The target is adenine phosphoribosyltransferase, a purine salvage enzyme, from a marine sediment metagenome; the sequence here may be just one domain. The site is a largely hydrophobic stretch of strands and loops with a charged edge, and the binder is an antibody Fv.

Target sequence: MLLKGEKVLLFDDLLATGGTAKAAVNLIEKAGGIVKGIAFVIELTGSLNGRKKLKDYKVISLLEIPVEE

Starting design: VH: QVQLQQSGAELVKPGASVKISCKASGYTFIYPVSNWVKQRPGKGLEWIGQILHVYDIINYNGKFKGKATLTADKSSSTAYMQFSSLTSEDSAVYFCARLVLIGLELSEYWGQGTTLTVSS VL: DIQMTQTTSSLSASLGDRVSISCRASQDVDHYLNWYQQKPDGTVKLLIHYADDLLSGVPSRFSGSGFGTDYSLTITNLEQEDIATYFCQQYYRYPYTFGAGTKLEIK

Predicted complex (target, then binder):
């Protein structure tokens, strides 16, 4: 159960465009939570820049895989 | 507390193969990433490749593709790098580095290095 | 490949000093840049991740800055334990590449 003002750490396995993570952050904040940081196993970089969509948060990724077009 | 122990120095002849191990102790991590690095005096540092242990996602520096093979044993927290068709250009110190995440804190541990000498 | 240039190969400073080590990439690396410390005994430690994120356990006198192609590592209140060689490394494109290193000595 999420209490108003609860500090939340968000973990997911993939950051690509950032849309899924942003939607999850929005839901947490709408419920009154405070997102303190976001962690990913894999971040796709290069032609993707999903980290920019999350620029207001601390973002950490274990493996940055550059993708190209 | 966390330590990466690499296998000992190797002296081999050209054309041989060698397998270097890198075992983590002191803690178990869910999503370890291992990177391998070559260090030669006067030639600087070269990234060989990386492996995400849990999913066996492997990426190589193209310079080492076909020369190096990366594997991991998830149950023993050990990463391996196998070299084939060795030449004197492969003589170097080889490091493993293990990137781990605990909560939102990154840590990266380096092994002590493994000296490989290829001599005819 | 992205070339990483550390033009200063050796740097001398006194205890308590503030020093900065520069790193230039041959193309934009978009903050995907690390700083490493290699002690004289050969041990290696990651100091800074993603250009300016200090790793847990690294003293706060270390800091990273920069953007685009130009990055710096700054050490304040220099201590004897800071004697080492410092490397930058980009991880924006494969293959990941390192600078040649800057050796810091205490005079």

Heavy and light chain residues carry the prefixes H: and L:, while target residues have none. Numbering is sequential along each chain, not by an antibody scheme. The heavy chain covers the hydrophobic patch around F11, V41, I60 and L62, and the light chain meets the polar side around E43, R51 and E64. All structures and binding effects here come from computation, not experiment. Each mutant is compared with the baseline, the best design so far.

## Mutant 1: L:L33F

What does L:L33F do to target engagement?

Prediction: Probably no change. Neither leucine nor phenylalanine keeps a steady hold on the target from this CDR-L1 position, so the larger ring seems to have nothing to add. The starting design remains the baseline.

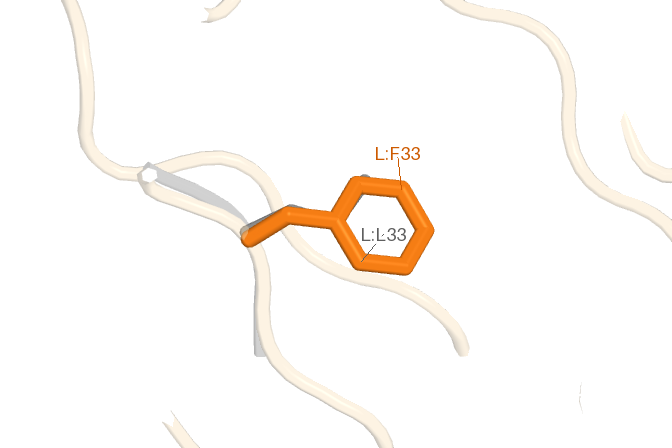
L:L33F, with the old side chain gray and the new one orange; target residues, blue in close-ups, are too distant to appear. Here and below, any dashes link polar atoms that lie close in one sampled model; some don't hold up in repeat predictions, and the text doesn't count them.

## Mutant 2: H:Y31S

Does H:Y31S damage binding to the target?

Prediction: It does; binding is expected to suffer. In CDR-H1, H:Y31 rests against F11, V41 and L62. Serine is probably too small and polar to cover that patch, although the mutant cannot be placed reliably enough to tell. Tyrosine stays.

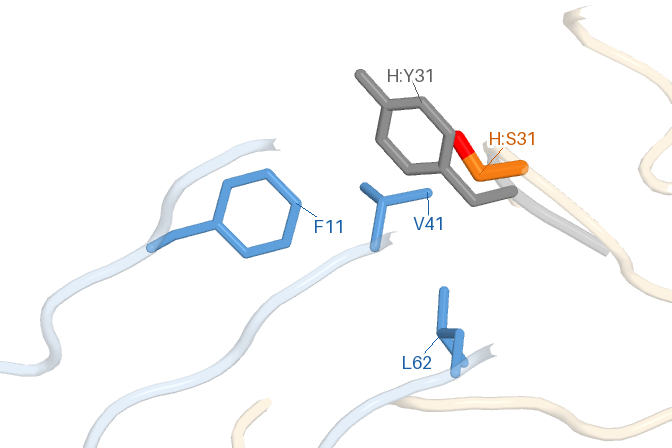
H:Y31S beside target residues F11, V41 and L62.

## Mutant 3: L:Y32W + L:Y50Q

Might L:Y32W + L:Y50Q bind the target more poorly?

Prediction: Yes, poorer binding is expected. L:Y32 in CDR-L1 hydrogen-bonds to E43 and touches T45 and E64, while L:Y50 in CDR-L2 leans on R51. Tryptophan lacks the hydroxyl and glutamine lacks the ring, but with two edits and an uncertain pose, neither can be singled out. Both are dropped.

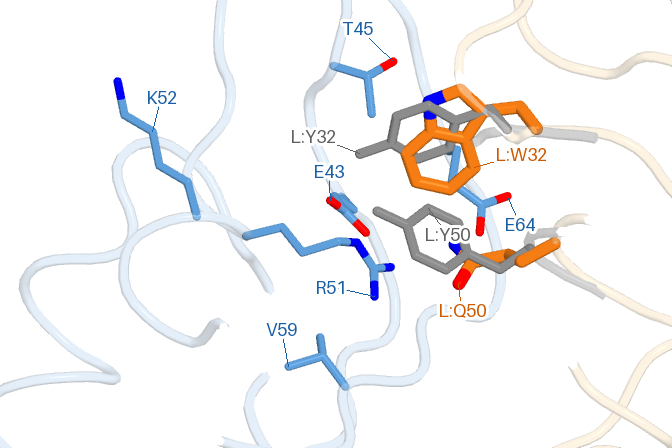
L:Y32W + L:Y50Q near target residues E43, T45, R51 and E64.

## Mutant 4: L:R93F + L:Y96F

Does L:R93F + L:Y96F strengthen, weaken or preserve binding?

Prediction: Strengthens, by this estimate. CDR-L3 gives up the salt bridge from L:R93 to E68 and the hydrogen bond from L:Y96 to the E64 backbone. In exchange, L:F96 settles against P66, L:F93 grazes it, and L:Y32 gains a hydrogen bond to R51. These gains may outweigh the lost polar links, though neither edit is tested alone. Both enter the baseline.

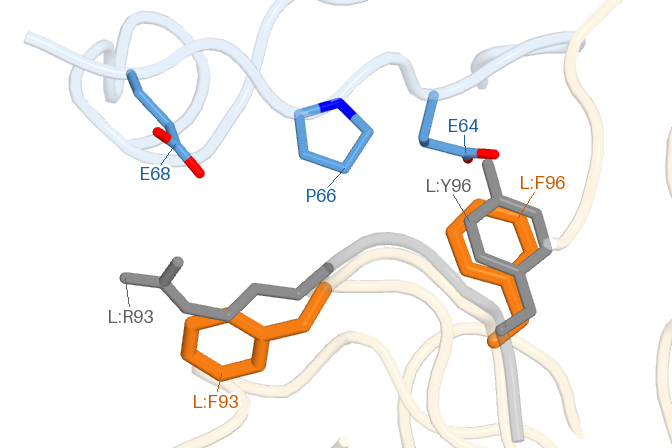
L:R93F + L:Y96F with target residues E64, P66 and E68.

## Mutant 5: L:Y91R

Does binding get worse or better with L:Y91R?

Prediction: Worse, most likely. L:Y91 in CDR-L3 lies against E64, and arginine turns that contact into a salt bridge. However, L:Y32 loses its bond to R51, L:Y92 leaves T45, and H:L101 leaves L62. The charge pair apparently cannot repay those losses, so tyrosine stays.

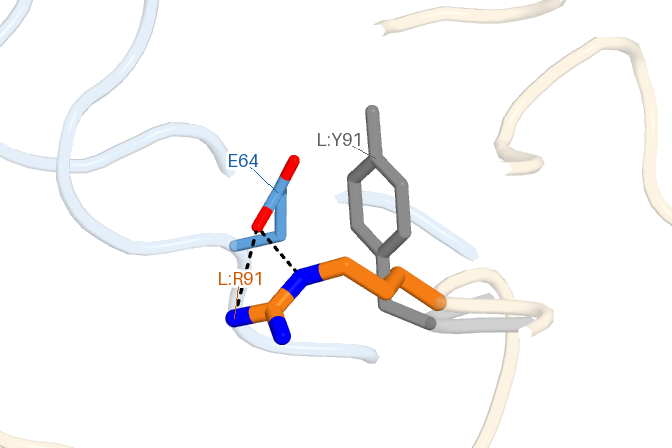
L:Y91R next to target residue E64.

## Mutant 6: L:F96R

With L:F96R in the binder, would the complex be more or less stable?

Prediction: More stable. This CDR-L3 position trades its contact with P66 for a salt bridge to E64. L:Y94 also gains a hydrogen bond to the E64 backbone, while L:Y92 loses touch with G46. Position 96 seems better placed than 91 to offer E64 a positive charge. L:R96 joins the baseline.

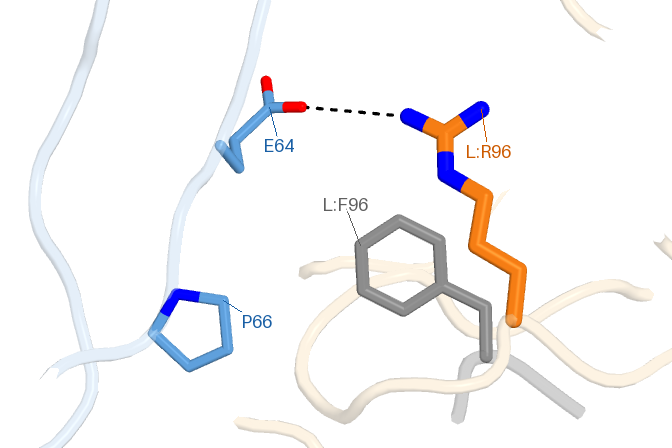
L:F96R with target residues E64 and P66.

## Mutant 7: L:Y32H + L:Y92A

What is the consequence of L:Y32H + L:Y92A for target engagement?

Prediction: Probably far weaker engagement. L:Y32 hydrogen-bonds to both E43 and R51, whereas histidine only brushes T45 and E64. In CDR-L3, L:Y92 rests on T45, whereas alanine just reaches P66. The salt bridge from L:D30 to K52 also goes. Shrinking both tyrosines likely strips much of the light chain's grip, and the pair is discarded.

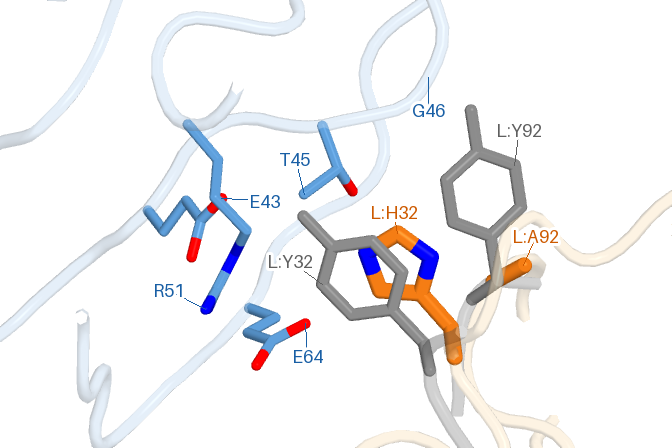
L:Y32H + L:Y92A among target residues E43, T45, G46, R51 and E64.

## Mutant 8: H:L99G

Does H:L99G harm binding?

Prediction: It does; computed binding suffers badly. H:L99 in CDR-H3 sits against L62, in the middle of the hydrophobic patch. Glycine removes that side chain and may also loosen the loop, though no dependable pose emerges to confirm this. Leucine stays.

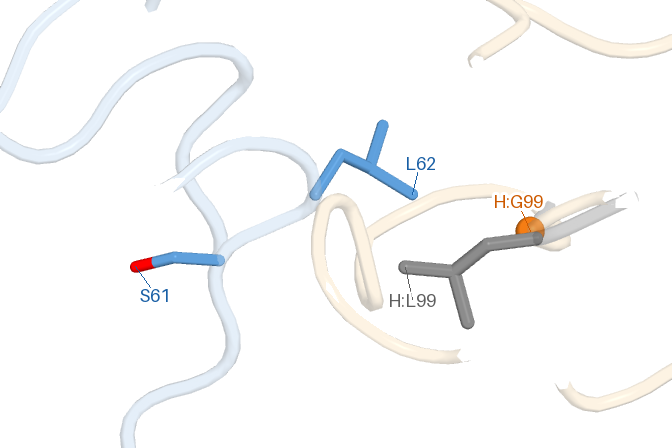
H:L99G laid onto the earlier design's pose, with target residues S61 and L62.

## Mutant 9: H:P32A

Should we expect H:P32A to bind more poorly?

Prediction: No; it should bind better. The CDR-H1 proline makes no lasting target contact, and alanine only skims L62. The larger changes lie elsewhere: H:L52 reaches L62, and H:Y55 meets I42 and hydrogen-bonds to D13. Meanwhile, H:Q50 leaves L63, and the links from L:D30 to K52 and L:Y94 to the E64 backbone disappear. Removing the rigid proline may let neighboring loops settle differently. H:A32 is carried forward.

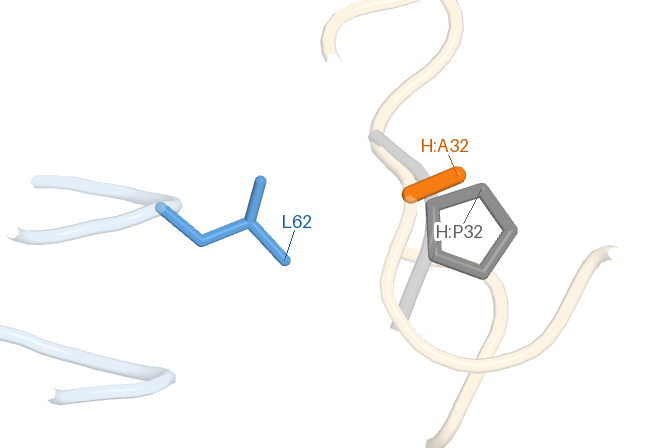
H:P32A beside target residue L62.

## Mutant 10: H:I30T

Is binding strengthened, weakened or preserved by H:I30T?

Prediction: Preserved, by this estimate. Neither isoleucine nor the smaller, more polar threonine consistently reaches the target from this CDR-H1 position, which probably explains the tolerance. The baseline is unchanged.

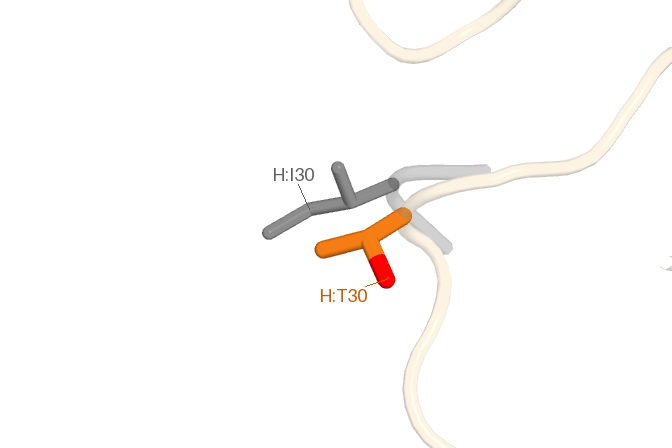
H:I30T, with no target residue near enough to draw.

## Mutant 11: L:H49Y + L:Y50G

Is binding worse or better with L:H49Y + L:Y50G?

Prediction: Most likely neither. Framework residue L:H49 grazes E64, and tyrosine makes equally faint contact with K58 and I60. Glycine removes the L:Y50 ring from R51, and L:Y32 stops resting on R51 too. That packing appears dispensable, unless one edit offsets the other. Neither is kept.

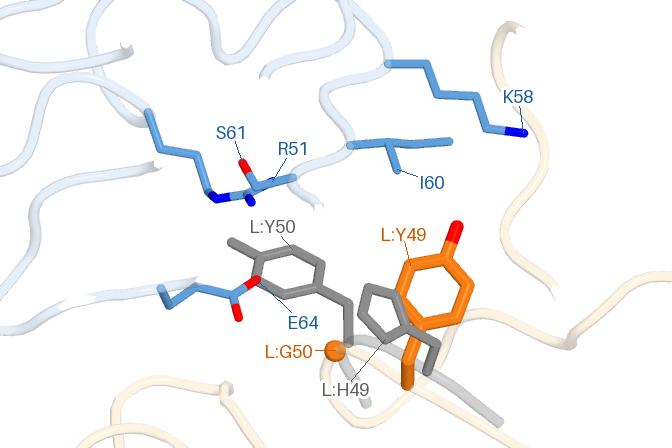
L:H49Y + L:Y50G near target residues R51, K58, I60 and E64.

## Mutant 12: H:V33F

Would H:V33F make the complex more or less stable?

Prediction: Much less stable. H:V33 in CDR-H1 touches L62, and phenylalanine reaches both L62 and L63. Yet H:L52 loses L62, and L:R96 loses a hydrogen bond to the E64 backbone. The ring may crowd an already snug spot and displace other contacts. Valine stays.

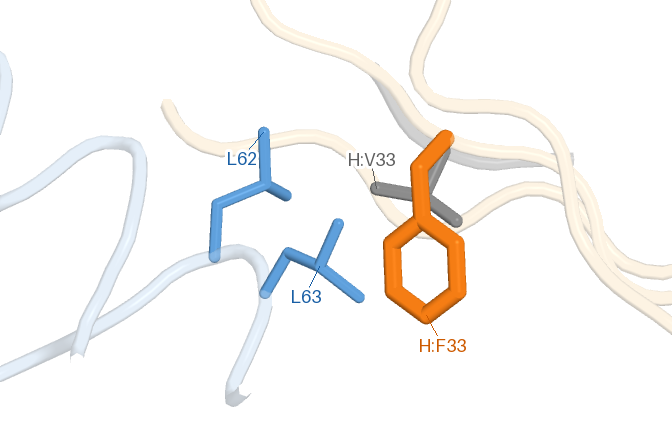
H:V33F with target residues L62 and L63.

## Mutant 13: L:Y91F

How does L:Y91F affect target engagement?

Prediction: Probably no change in engagement. Phenylalanine lies against E64 as tyrosine does, although L:Y32 loses its packing against R51. Taken with the arginine mutant, this suggests that the ring matters more here than the hydroxyl. The baseline keeps tyrosine.

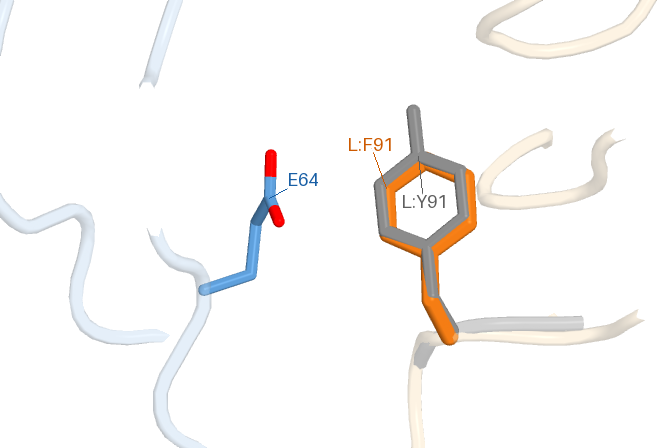
L:Y91F next to target residue E64.

## Mutant 14: H:Y55R + L:Y50W

Does H:Y55R + L:Y50W damage binding?

Prediction: It doesn't; modelled binding holds steady. In CDR-H2, arginine replaces a hydrogen bond to D13 and contact with I42 with a salt bridge to D13. L:W50 still leans on R51, though the L:Y32 ring no longer does. Each edited position keeps a partner, which may explain the even result. Neither edit is adopted.

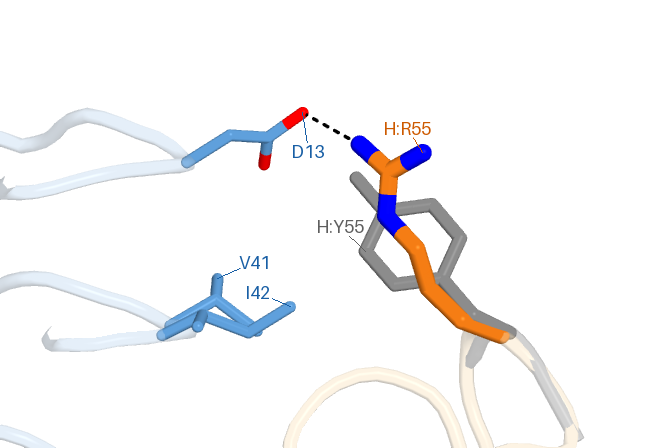
H:Y55R with target residues D13, V41 and I42.

## Mutant 15: H:L52V

Might H:L52V bind the target less well?

Prediction: Yes, poorer binding is expected. From CDR-H2, H:L52 spans V41, I42, L62 and L63, while valine retains only L63. Both side chains are hydrophobic, so the shorter reach is the likely problem. Leucine stays.

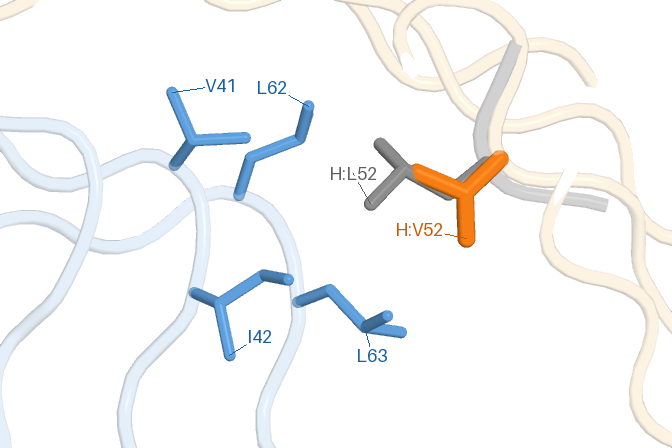
H:L52V among target residues V41, I42, L62 and L63.

## Mutant 16: H:L101M

What is the best estimate for H:L101M: stronger, weaker or preserved binding?

Prediction: Preserved. H:L101 in CDR-H3 contacts A39 and L62, and methionine adds F11, F40 and I60. The wider reach brings no clear benefit, which the contacts alone don't explain. The baseline stands.

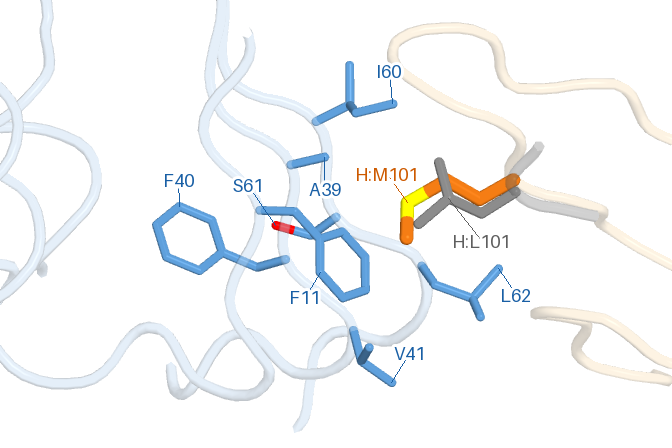
H:L101M near target residues F11, A39, F40, I60 and L62.

## Mutant 17: L:Y32Q

Does L:Y32Q make binding worse or better?

Prediction: Worse, most likely. Glutamine keeps only the T45 contact, giving up E64 and the hydrogen bonds to E43 and R51. L:Y92 also loses T45 and its bond to the G46 backbone, and L:R96 loses its bond to the E64 backbone. A new contact from H:L104 to K58 apparently cannot compensate. The tyrosine seems to steady its neighbors, and it stays.

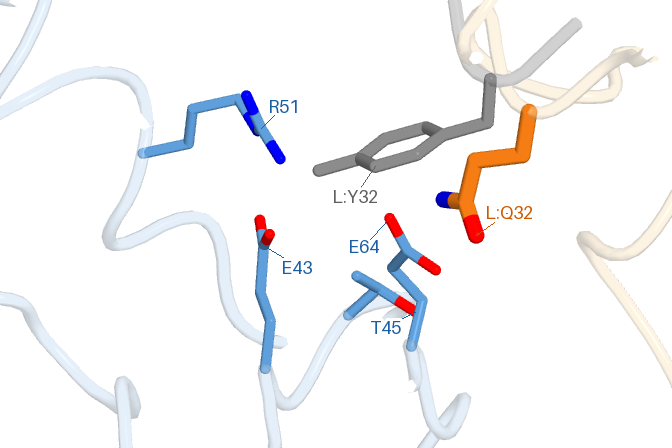
L:Y32Q with target residues E43, T45, R51 and E64.

## Mutant 18: H:L104M + H:L106E

If H:L104M + H:L106E went into the binder, would the complex be more or less stable?

Prediction: Far less stable. In CDR-H3, H:M104 keeps L9 and A39 and swaps G37 for F11, while H:E106 keeps I60 but loses L62. Elsewhere, H:L52 loses L62, L:R96 loses its E64 backbone bond, and L:Y92 shifts from T45 to G46, although H:Q50 regains L63 and L:D30 regains K52. A charge against hydrophobic surface is a plausible cause, but the edits are not tested separately. Both are dropped.

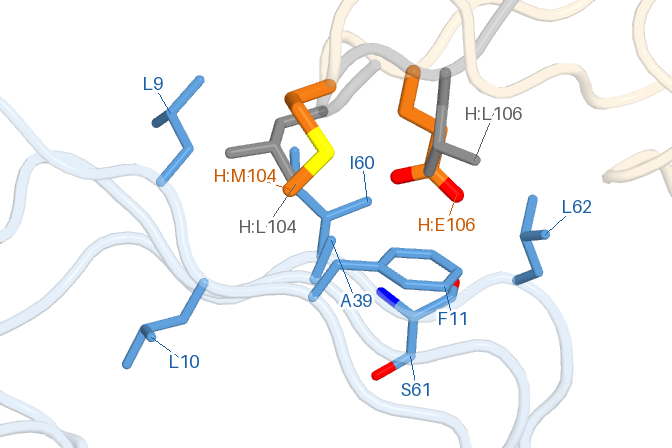
H:L104M + H:L106E near target residues L9, F11, A39, I60 and L62.

## The resulting design

The best design is mutant 9, which differs from the start by H:P32A + L:R93F + L:Y96R. It is predicted to bind far better than the starting design, with moderate confidence in the modelled interface.

Final sequence: VH: QVQLQQSGAELVKPGASVKISCKASGYTFIYAVSNWVKQRPGKGLEWIGQILHVYDIINYNGKFKGKATLTADKSSSTAYMQFSSLTSEDSAVYFCARLVLIGLELSEYWGQGTTLTVSS VL: DIQMTQTTSSLSASLGDRVSISCRASQDVDHYLNWYQQKPDGTVKLLIHYADDLLSGVPSRFSGSGFGTDYSLTITNLEQEDIATYFCQQYYFYPRTFGAGTKLEIK

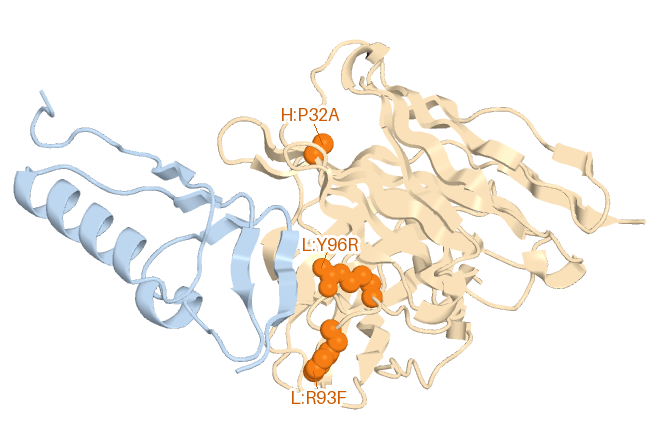
The final complex, with the target pale blue, the binder pale orange and side chains that differ from the start as orange spheres.

## What this target wants

On the hydrophobic patch, the predictions favor nonpolar side chains of well-matched size: a ring at H:Y31, compact valine at H:V33, and leucine's reach at H:L52 and H:L99. H:L101 tolerates methionine, while H:L104 and H:L106 are best left as a leucine pair. Alanine is preferred to proline at H:32, perhaps because it lets these contacts settle.

On the polar edge, they favor L:Y32 bridging E43 and R51, an aromatic ring at L:91, and arginine at L:96 facing E64. L:Y92 supports this region at T45 and G46, and D13 can pair with tyrosine or arginine at H:55.

They disfavor trimming the side chains that cover the patch, adding bulk at H:33, replacing L:Y32 and, more tentatively, putting a charge at H:106. An extra contact or salt bridge is no guarantee of better predicted binding, because its value depends on what the rest of the interface gives up.